# Mutating a nanobody against bacterial inosine-5'-monophosphate dehydrogenase

The starting design is a nanobody (VHH) that lies across a helix and a strand of its target, a bacterial inosine-5'-monophosphate dehydrogenase. All structures and binding effects described here come from computation, not from experiment.

Target sequence: MRVEDLMTQKVFTVEPSDMIDRVFFLLHYEKVRHLPVIEKGKVVGIVSDRDLYKALGPKSNSSSITAEGTTELHVLPKKVTHIMHRGVITVTTDTYASKAANLMAENKIGALPVVDAKNKLVGILSATDILKVFAKLEHANEKRVEKIANTHK

Starting nanobody: QVQLQESGGGLVQAGGSLRLSCAVSGSTVSSLIMGWYRQAPGKQREFVASIFPDGIKLYRDSVKGRFTISRDNAKNTVYLQMNSLKPEDTAVYYCNARRRARDRSLRSDDYWGQGTQVTVSS

Computed backbone of the complex, before any changes:
């Protein structure tokens, strides 16, 4: 399998000048864990839910629930450029899925932006995408092993 | 399509209070991500507070405990109650509205009001 077989093609992104509220909106409402950072059509960084938590105020439980059950969050006055990871590891559509999985494991990262030759974003591959494929392959292998065992008995 | 009109700004002494209003037309306020931003002369526009459709509120840390964002769905209006005002709160305050993207596309519509001046004197 290659990255293009597993990747998500329509990806939510942010820009370096975006404020943290945009990051919170996308991570919270769109249920995504990683946001590629795009400047002039090129990948310049990545932000995760972990990076958002670093932008929440120190020593606070940065959330509270009002008497009416409303959640309140408090954030530092930061832009995406101040919390994003630079030097993003990217892959291409032709990269083998096994190489992408190794990159994630070796570098302890949860997602890889997928770019073309001009460093333009064409998709994203997540650790969840890899795990879904592993689950399907391992399930199929378990059925094959059970079949072989039953045949020999 | 969405139009925003701010009001309630003015001159107030430090420690005082103001309530800003943002009347929304062209959409239902409860379906939008509503926010307040501010810009002082020579500075970049900065986030102050937001209220999300599900009622989650987000605040700039420096206004914690002093500012409260709320909305009145019957009047289709968002408010910013500003208490314990400081000279550094002096700025033009802008109302902002955003729709949720319905898919993973990059498209988002931001709407801005014209702003209301808040001046906090020593």

Residues are numbered sequentially along each chain, not by an antibody scheme.

In CDR2, the backbones of Lys57 and Tyr59 hydrogen-bond to the target strand at Thr71, Leu73 and Val75, and framework residue Asp61 continues the pairing. The binder's Phe52 rests against Phe24, Phe25 and Tyr29 of the target helix, while its Leu58 sits between helix and strand. CDR3 reaches the target's Glu30 and, in a loop, Phe12.

## p.Asp54Glu

Lengthening this CDR2 side chain is predicted to be deleterious. Asp54 only grazes the target's His28 in the starting model, and with glutamate the nanobody has no reliable placement. Since the charge is unchanged, the extra methylene may be hard to accommodate beside the helix.

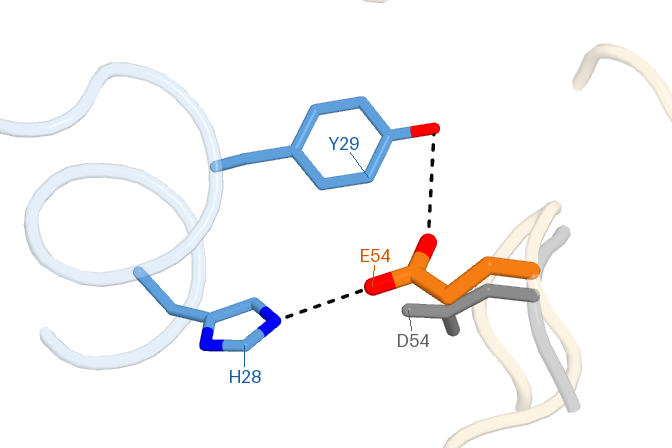
Close-up of p.Asp54Glu near target His28 and Tyr29, with the old side chain in gray, the new one in orange and target residues in blue. Each close-up shows one of several predicted models, with close polar atoms joined by dashes; the text goes by what most predictions agree on, which may be fewer bonds.

## p.Arg100Trp

This CDR3 variant underperforms the starting design in silico. Arg100 forms a salt bridge with the target's Glu30, which a bulky, uncharged tryptophan cannot reproduce. That loss is a plausible cause, although the variant's model is too uncertain to show where the ring goes.

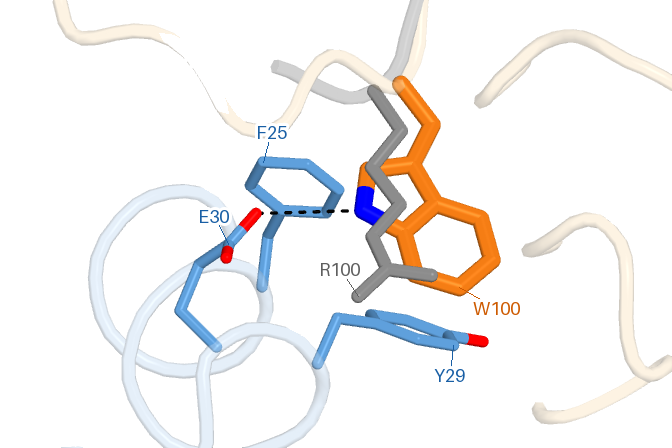
Close-up of p.Arg100Trp with target Phe25, Tyr29 and Glu30.

## p.Ser108Pro

Proline at this CDR3 position is predicted to be beneficial, and the variant becomes the best design so far. Both serine and proline merely brush the target's Arg22, so their contacts do not explain the gain. An effect on loop shape is possible.

In the updated model, the binder's Asp54 hydrogen-bonds to target His28 and Tyr29, and its Arg107 forms salt bridges with target Glu15 and Asp18.

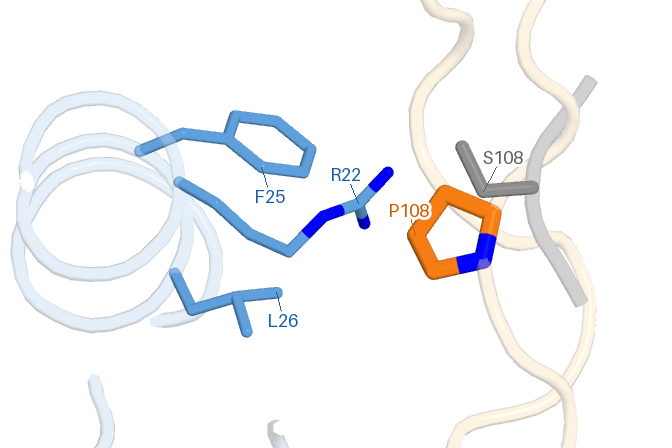
Close-up of p.Ser108Pro with target Arg22, Phe25 and Leu26.

## p.Arg100Asn

With asparagine at position 100, the design underperforms the best so far in silico. Arg100 lies against the target's Phe25, hydrogen-bonds to the backbone of Tyr29 and pairs with Glu30. Asparagine only rests on Tyr29, and the binder's Asp103 also loses touch with target Lys10. The small amide is polar, but it seems too short to engage Glu30.

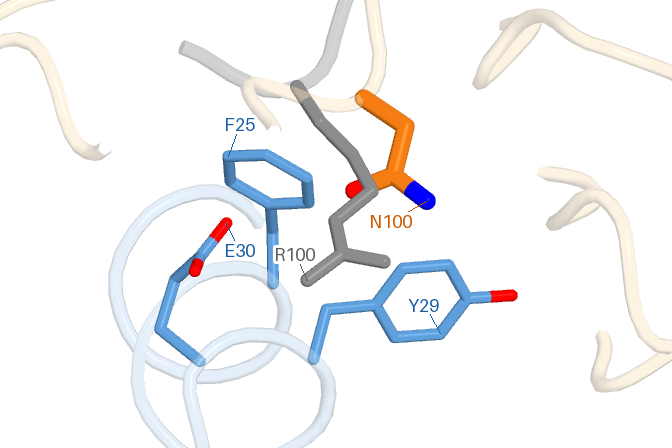
Close-up of p.Arg100Asn with target Phe25, Tyr29 and Glu30.

## p.Asp54Asn

Swapping this acid for its amide is predicted to be strongly deleterious. Asp54 leans on the target's Tyr29 and hydrogen-bonds to both it and His28, whereas the asparagine variant finds no dependable binding mode. The two side chains are almost the same size, which points to the carboxylate itself. Together with the glutamate result, this suggests that both charge and length matter.

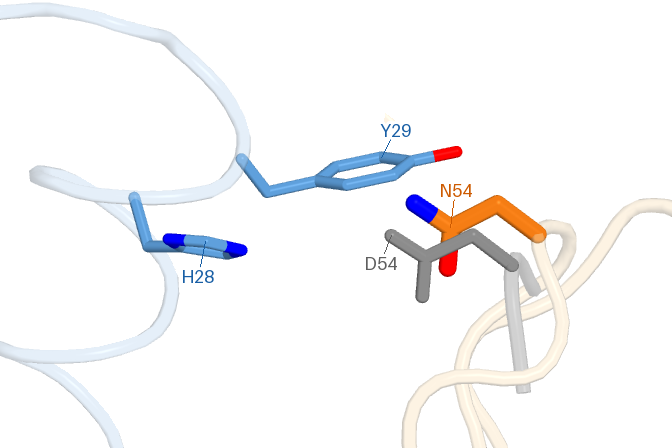
Close-up of p.Asp54Asn with target His28 and Tyr29.

## p.Asp54Ile/p.Tyr59Val/p.Arg107Val

This triple variant underperforms by a wide margin in silico. Its position on the target is unresolved, so only the old contacts can guide us. Isoleucine cannot make Asp54's hydrogen bonds to the helix. Valine is much smaller than Tyr59, which lies along the target's Glu72 and His74, and the other valine cannot replace Arg107's salt bridges to target Glu15 and Asp18. Any of these could contribute.

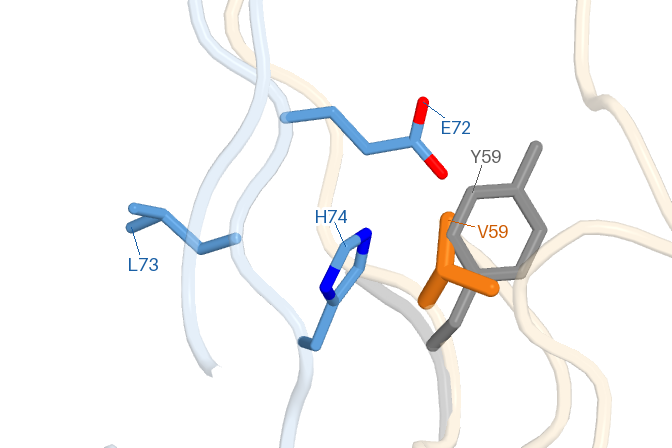
Close-up of p.Tyr59Val with target Glu72, Leu73 and His74.

## p.Pro53Ile/p.Asp54His/p.Arg99Met

Together, these mutations are predicted to be highly deleterious. Before the change, Pro53 and Asp54 both meet the target's Tyr29, Asp54 also bonds to His28, and Arg99 in CDR3 only skims Phe25. Afterward, no trustworthy arrangement of the complex emerges. Losing Asp54 is a reasonable suspect, but removing the neighboring proline could also reshape CDR2.

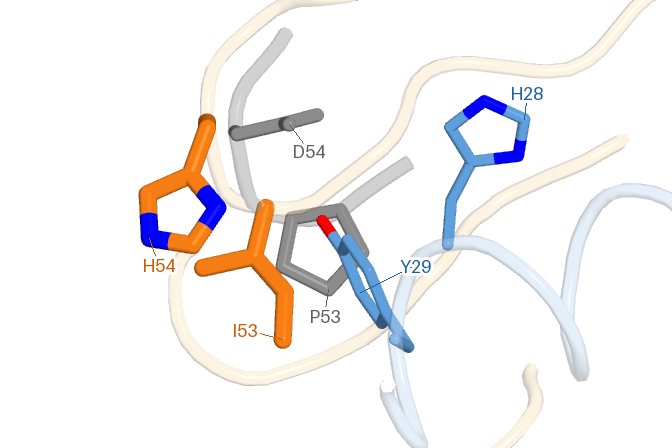
Close-up of p.Pro53Ile and p.Asp54His with target His28 and Tyr29.

## p.Asp54Ser/p.Ala101Pro/p.Leu106Lys

The combination underperforms the best design so far in silico. Ser54 gives up the hydrogen bonds to target His28 and Tyr29, keeping only a faint contact with the tyrosine. In CDR3, Pro101 sits against the target's Phe12 as alanine did, while Lys106 loses leucine's light touch on that ring. The binder's Asp103 also leaves target Lys10. The missing hydrogen bonds fit the earlier results at position 54, though the three effects cannot be separated.

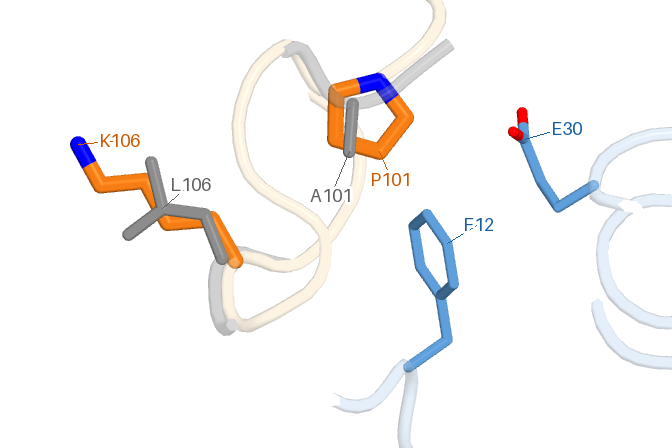
Close-up of p.Ala101Pro and p.Leu106Lys with target Phe12 and Glu30.

## p.Ile33Val/p.Arg98Lys/p.Pro108Gly

This variant outperforms in silico, and all three mutations are carried forward in the new best design so far. Val33 in CDR1 keeps isoleucine's contact with the target's Phe25. Lys98 in CDR3 retains arginine's salt bridge to target Asp21, adds contact with Phe25 and no longer crowds the positively charged Arg22 in this model. Gly108 lightly touches target Arg22 and Phe25.

Elsewhere, the binder's Tyr37 settles against target Asp21 and Arg107 gains a backbone hydrogen bond to Arg22, while Asp103 loses its contact with Lys10. Smaller side chains may let the nanobody fit the helix more closely, but no single mutation can take the credit.

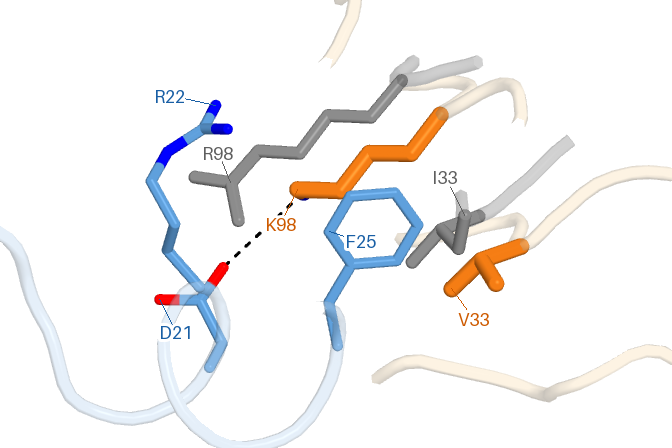
Close-up of p.Ile33Val and p.Arg98Lys with target Asp21, Arg22 and Phe25.

## p.Lys57Thr

Threonine at this CDR2 position is predicted to be neutral and is not kept. It loses lysine's contacts with target Thr70 and Glu72 but preserves the backbone hydrogen bonds to Thr71 and Leu73. The binder's Leu106 gains contact with target Val11, while its Arg60 leaves Pro77. The main chain appears to do the important work at position 57, and threonine is well suited to a strand.

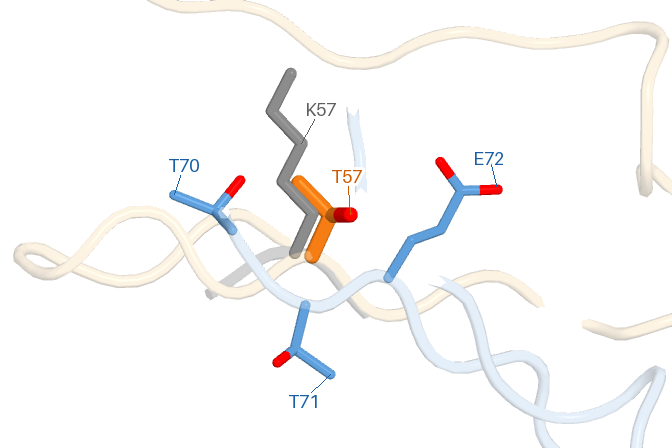
Close-up of p.Lys57Thr with target Thr70, Thr71 and Glu72.

## p.Arg100His

Histidine at position 100 is predicted to be beneficial, giving a new best design so far. Arginine rests on the target's Tyr29 and forms a salt bridge with Glu30. Histidine lies against both residues and hydrogen-bonds to Glu30. The binder's Leu106 also picks up target Val11, although Lys98 loses its salt bridge to Asp21.

A salt bridge therefore seems dispensable here. Arginine and histidine both make a polar link to Glu30, whereas asparagine does not and tryptophan may be too bulky. The compact imidazole may offer the best mix of reach and snug fit.

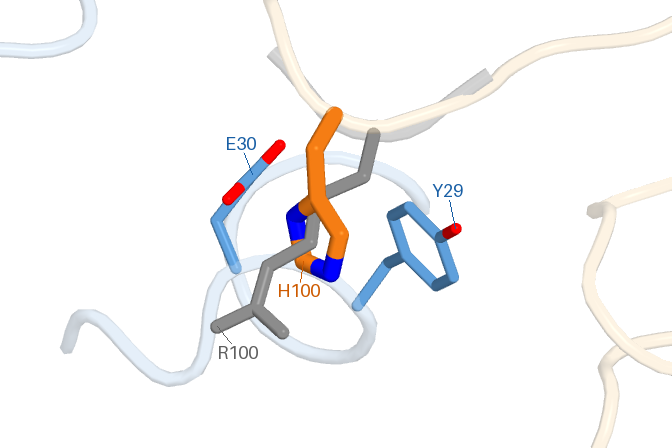
Close-up of p.Arg100His with target Tyr29 and Glu30.

## p.Asp103Ser

The predicted effect of this CDR3 mutation is neutral, so Asp103 stays. The aspartate has no consistent partner on the target at this stage, and serine only brushes Lys10. The position probably lies at the fringe of the interface.

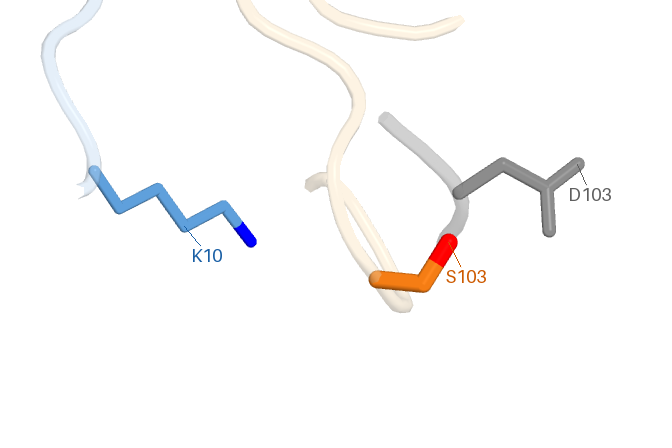
Close-up of p.Asp103Ser with target Lys10.

## p.Arg107Leu

In silico, leucine at this CDR3 position underperforms badly. Arg107 lies along the target's Glu15, forms a salt bridge with Asp18 and makes a backbone hydrogen bond to Arg22. Leucine instead meets target Phe12 and Leu26, and the binder's Leu106 loses Val11. The new hydrophobic contacts apparently cannot replace the polar ones, even though the mutation removes a positive charge from beside Arg22.

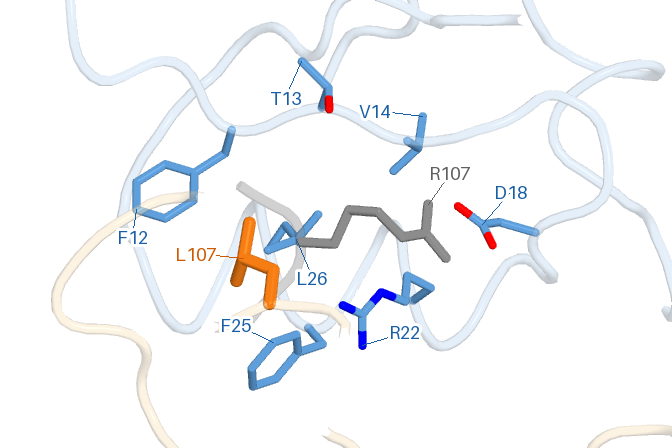
Close-up of p.Arg107Leu with target Phe12, Thr13, Val14, Asp18, Arg22, Phe25 and Leu26.

## p.Asp103Ser/p.Ser105Asn/p.Gly108Pro

These CDR3 mutations are predicted to be neutral as a set and are not adopted. Ser103 and Asn105 graze target Lys10 and Phe12, respectively, where their predecessors had no lasting contact. Pro108 rests on Phe12 in place of glycine's light contacts with Phe25 and Leu26, while the binder's Arg107 loses its backbone hydrogen bond to target Arg22. Small gains and losses may cancel.

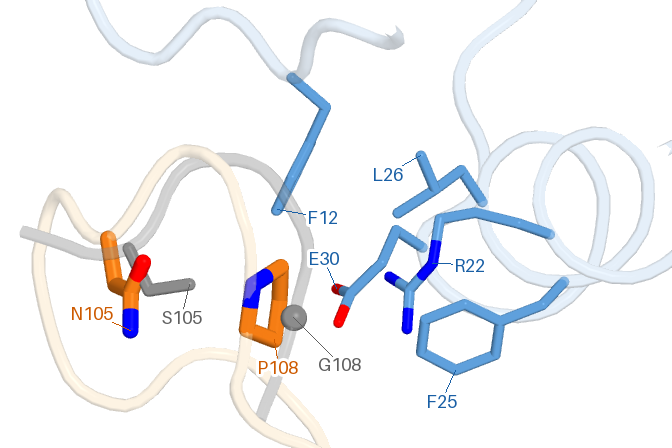
Close-up of p.Ser105Asn and p.Gly108Pro with target Phe12, Arg22, Phe25, Leu26 and Glu30.

## p.Leu58Arg

Arginine at this CDR2 position is predicted to be severely deleterious. Leu58 nestles among the target's Asp21, Phe24, Leu73 and Val75, and its replacement leaves the nanobody without a credible docking position. Despite the nearby aspartate, the site is mostly hydrophobic, and burying a long, charged side chain there is likely to be costly.

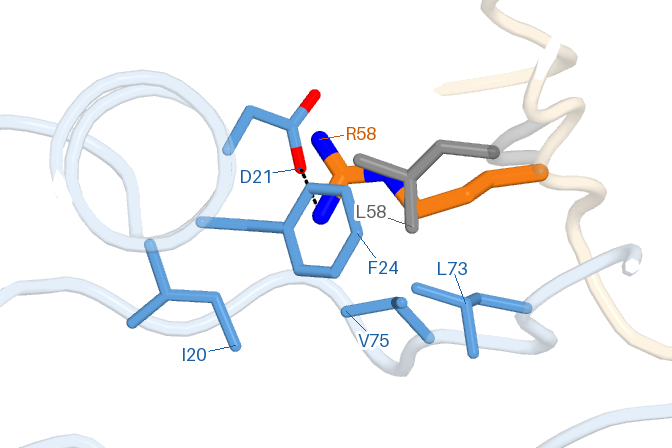
Close-up of p.Leu58Arg with target Ile20, Asp21, Phe24, Leu73 and Val75.

## The final design

The best design overall carries p.Ile33Val/p.Arg98Lys/p.Arg100His/p.Ser108Gly. It far outperforms the starting nanobody in silico, and its interface is predicted with moderate confidence.

Final nanobody: QVQLQESGGGLVQAGGSLRLSCAVSGSTVSSLVMGWYRQAPGKQREFVASIFPDGIKLYRDSVKGRFTISRDNAKNTVYLQMNSLKPEDTAVYYCNAKRHARDRSLRGDDYWGQGTQVTVSS

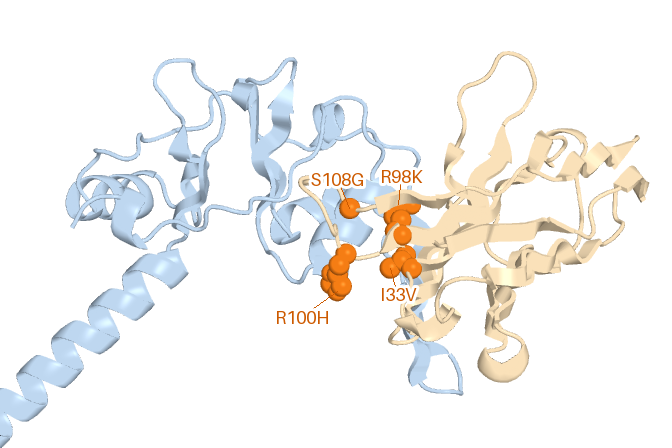
The final complex, with the target in pale blue, the binder in pale orange and side chains that differ from the start as orange spheres.

## What this target wants from a binder

The predictions favor a binder that pairs its backbone with the target's Thr71, Leu73 and Val75 while covering the aromatic face of the helix. The binder's Leu58 supplies a hydrophobic side chain between these elements, and Phe52 spreads across target Phe24, Phe25, His28 and Tyr29. Val33 and Lys98 sit well against target Phe25, although they are only tested together with Gly108.

Around this core, the models prefer specific polar partners: aspartate at binder position 54 for the target's His28, histidine at 100 for Glu30, and arginine at 107 for Glu15 and Asp18. Binder positions 57 and 103 tolerate the small polar replacements tried, and either glycine or proline appears workable at 108.

The changes predicted to be worth avoiding are a charged arginine at 58, a hydrophobic residue in place of Arg107, tryptophan or asparagine at 100, and replacement of Asp54, even by its closest chemical relatives.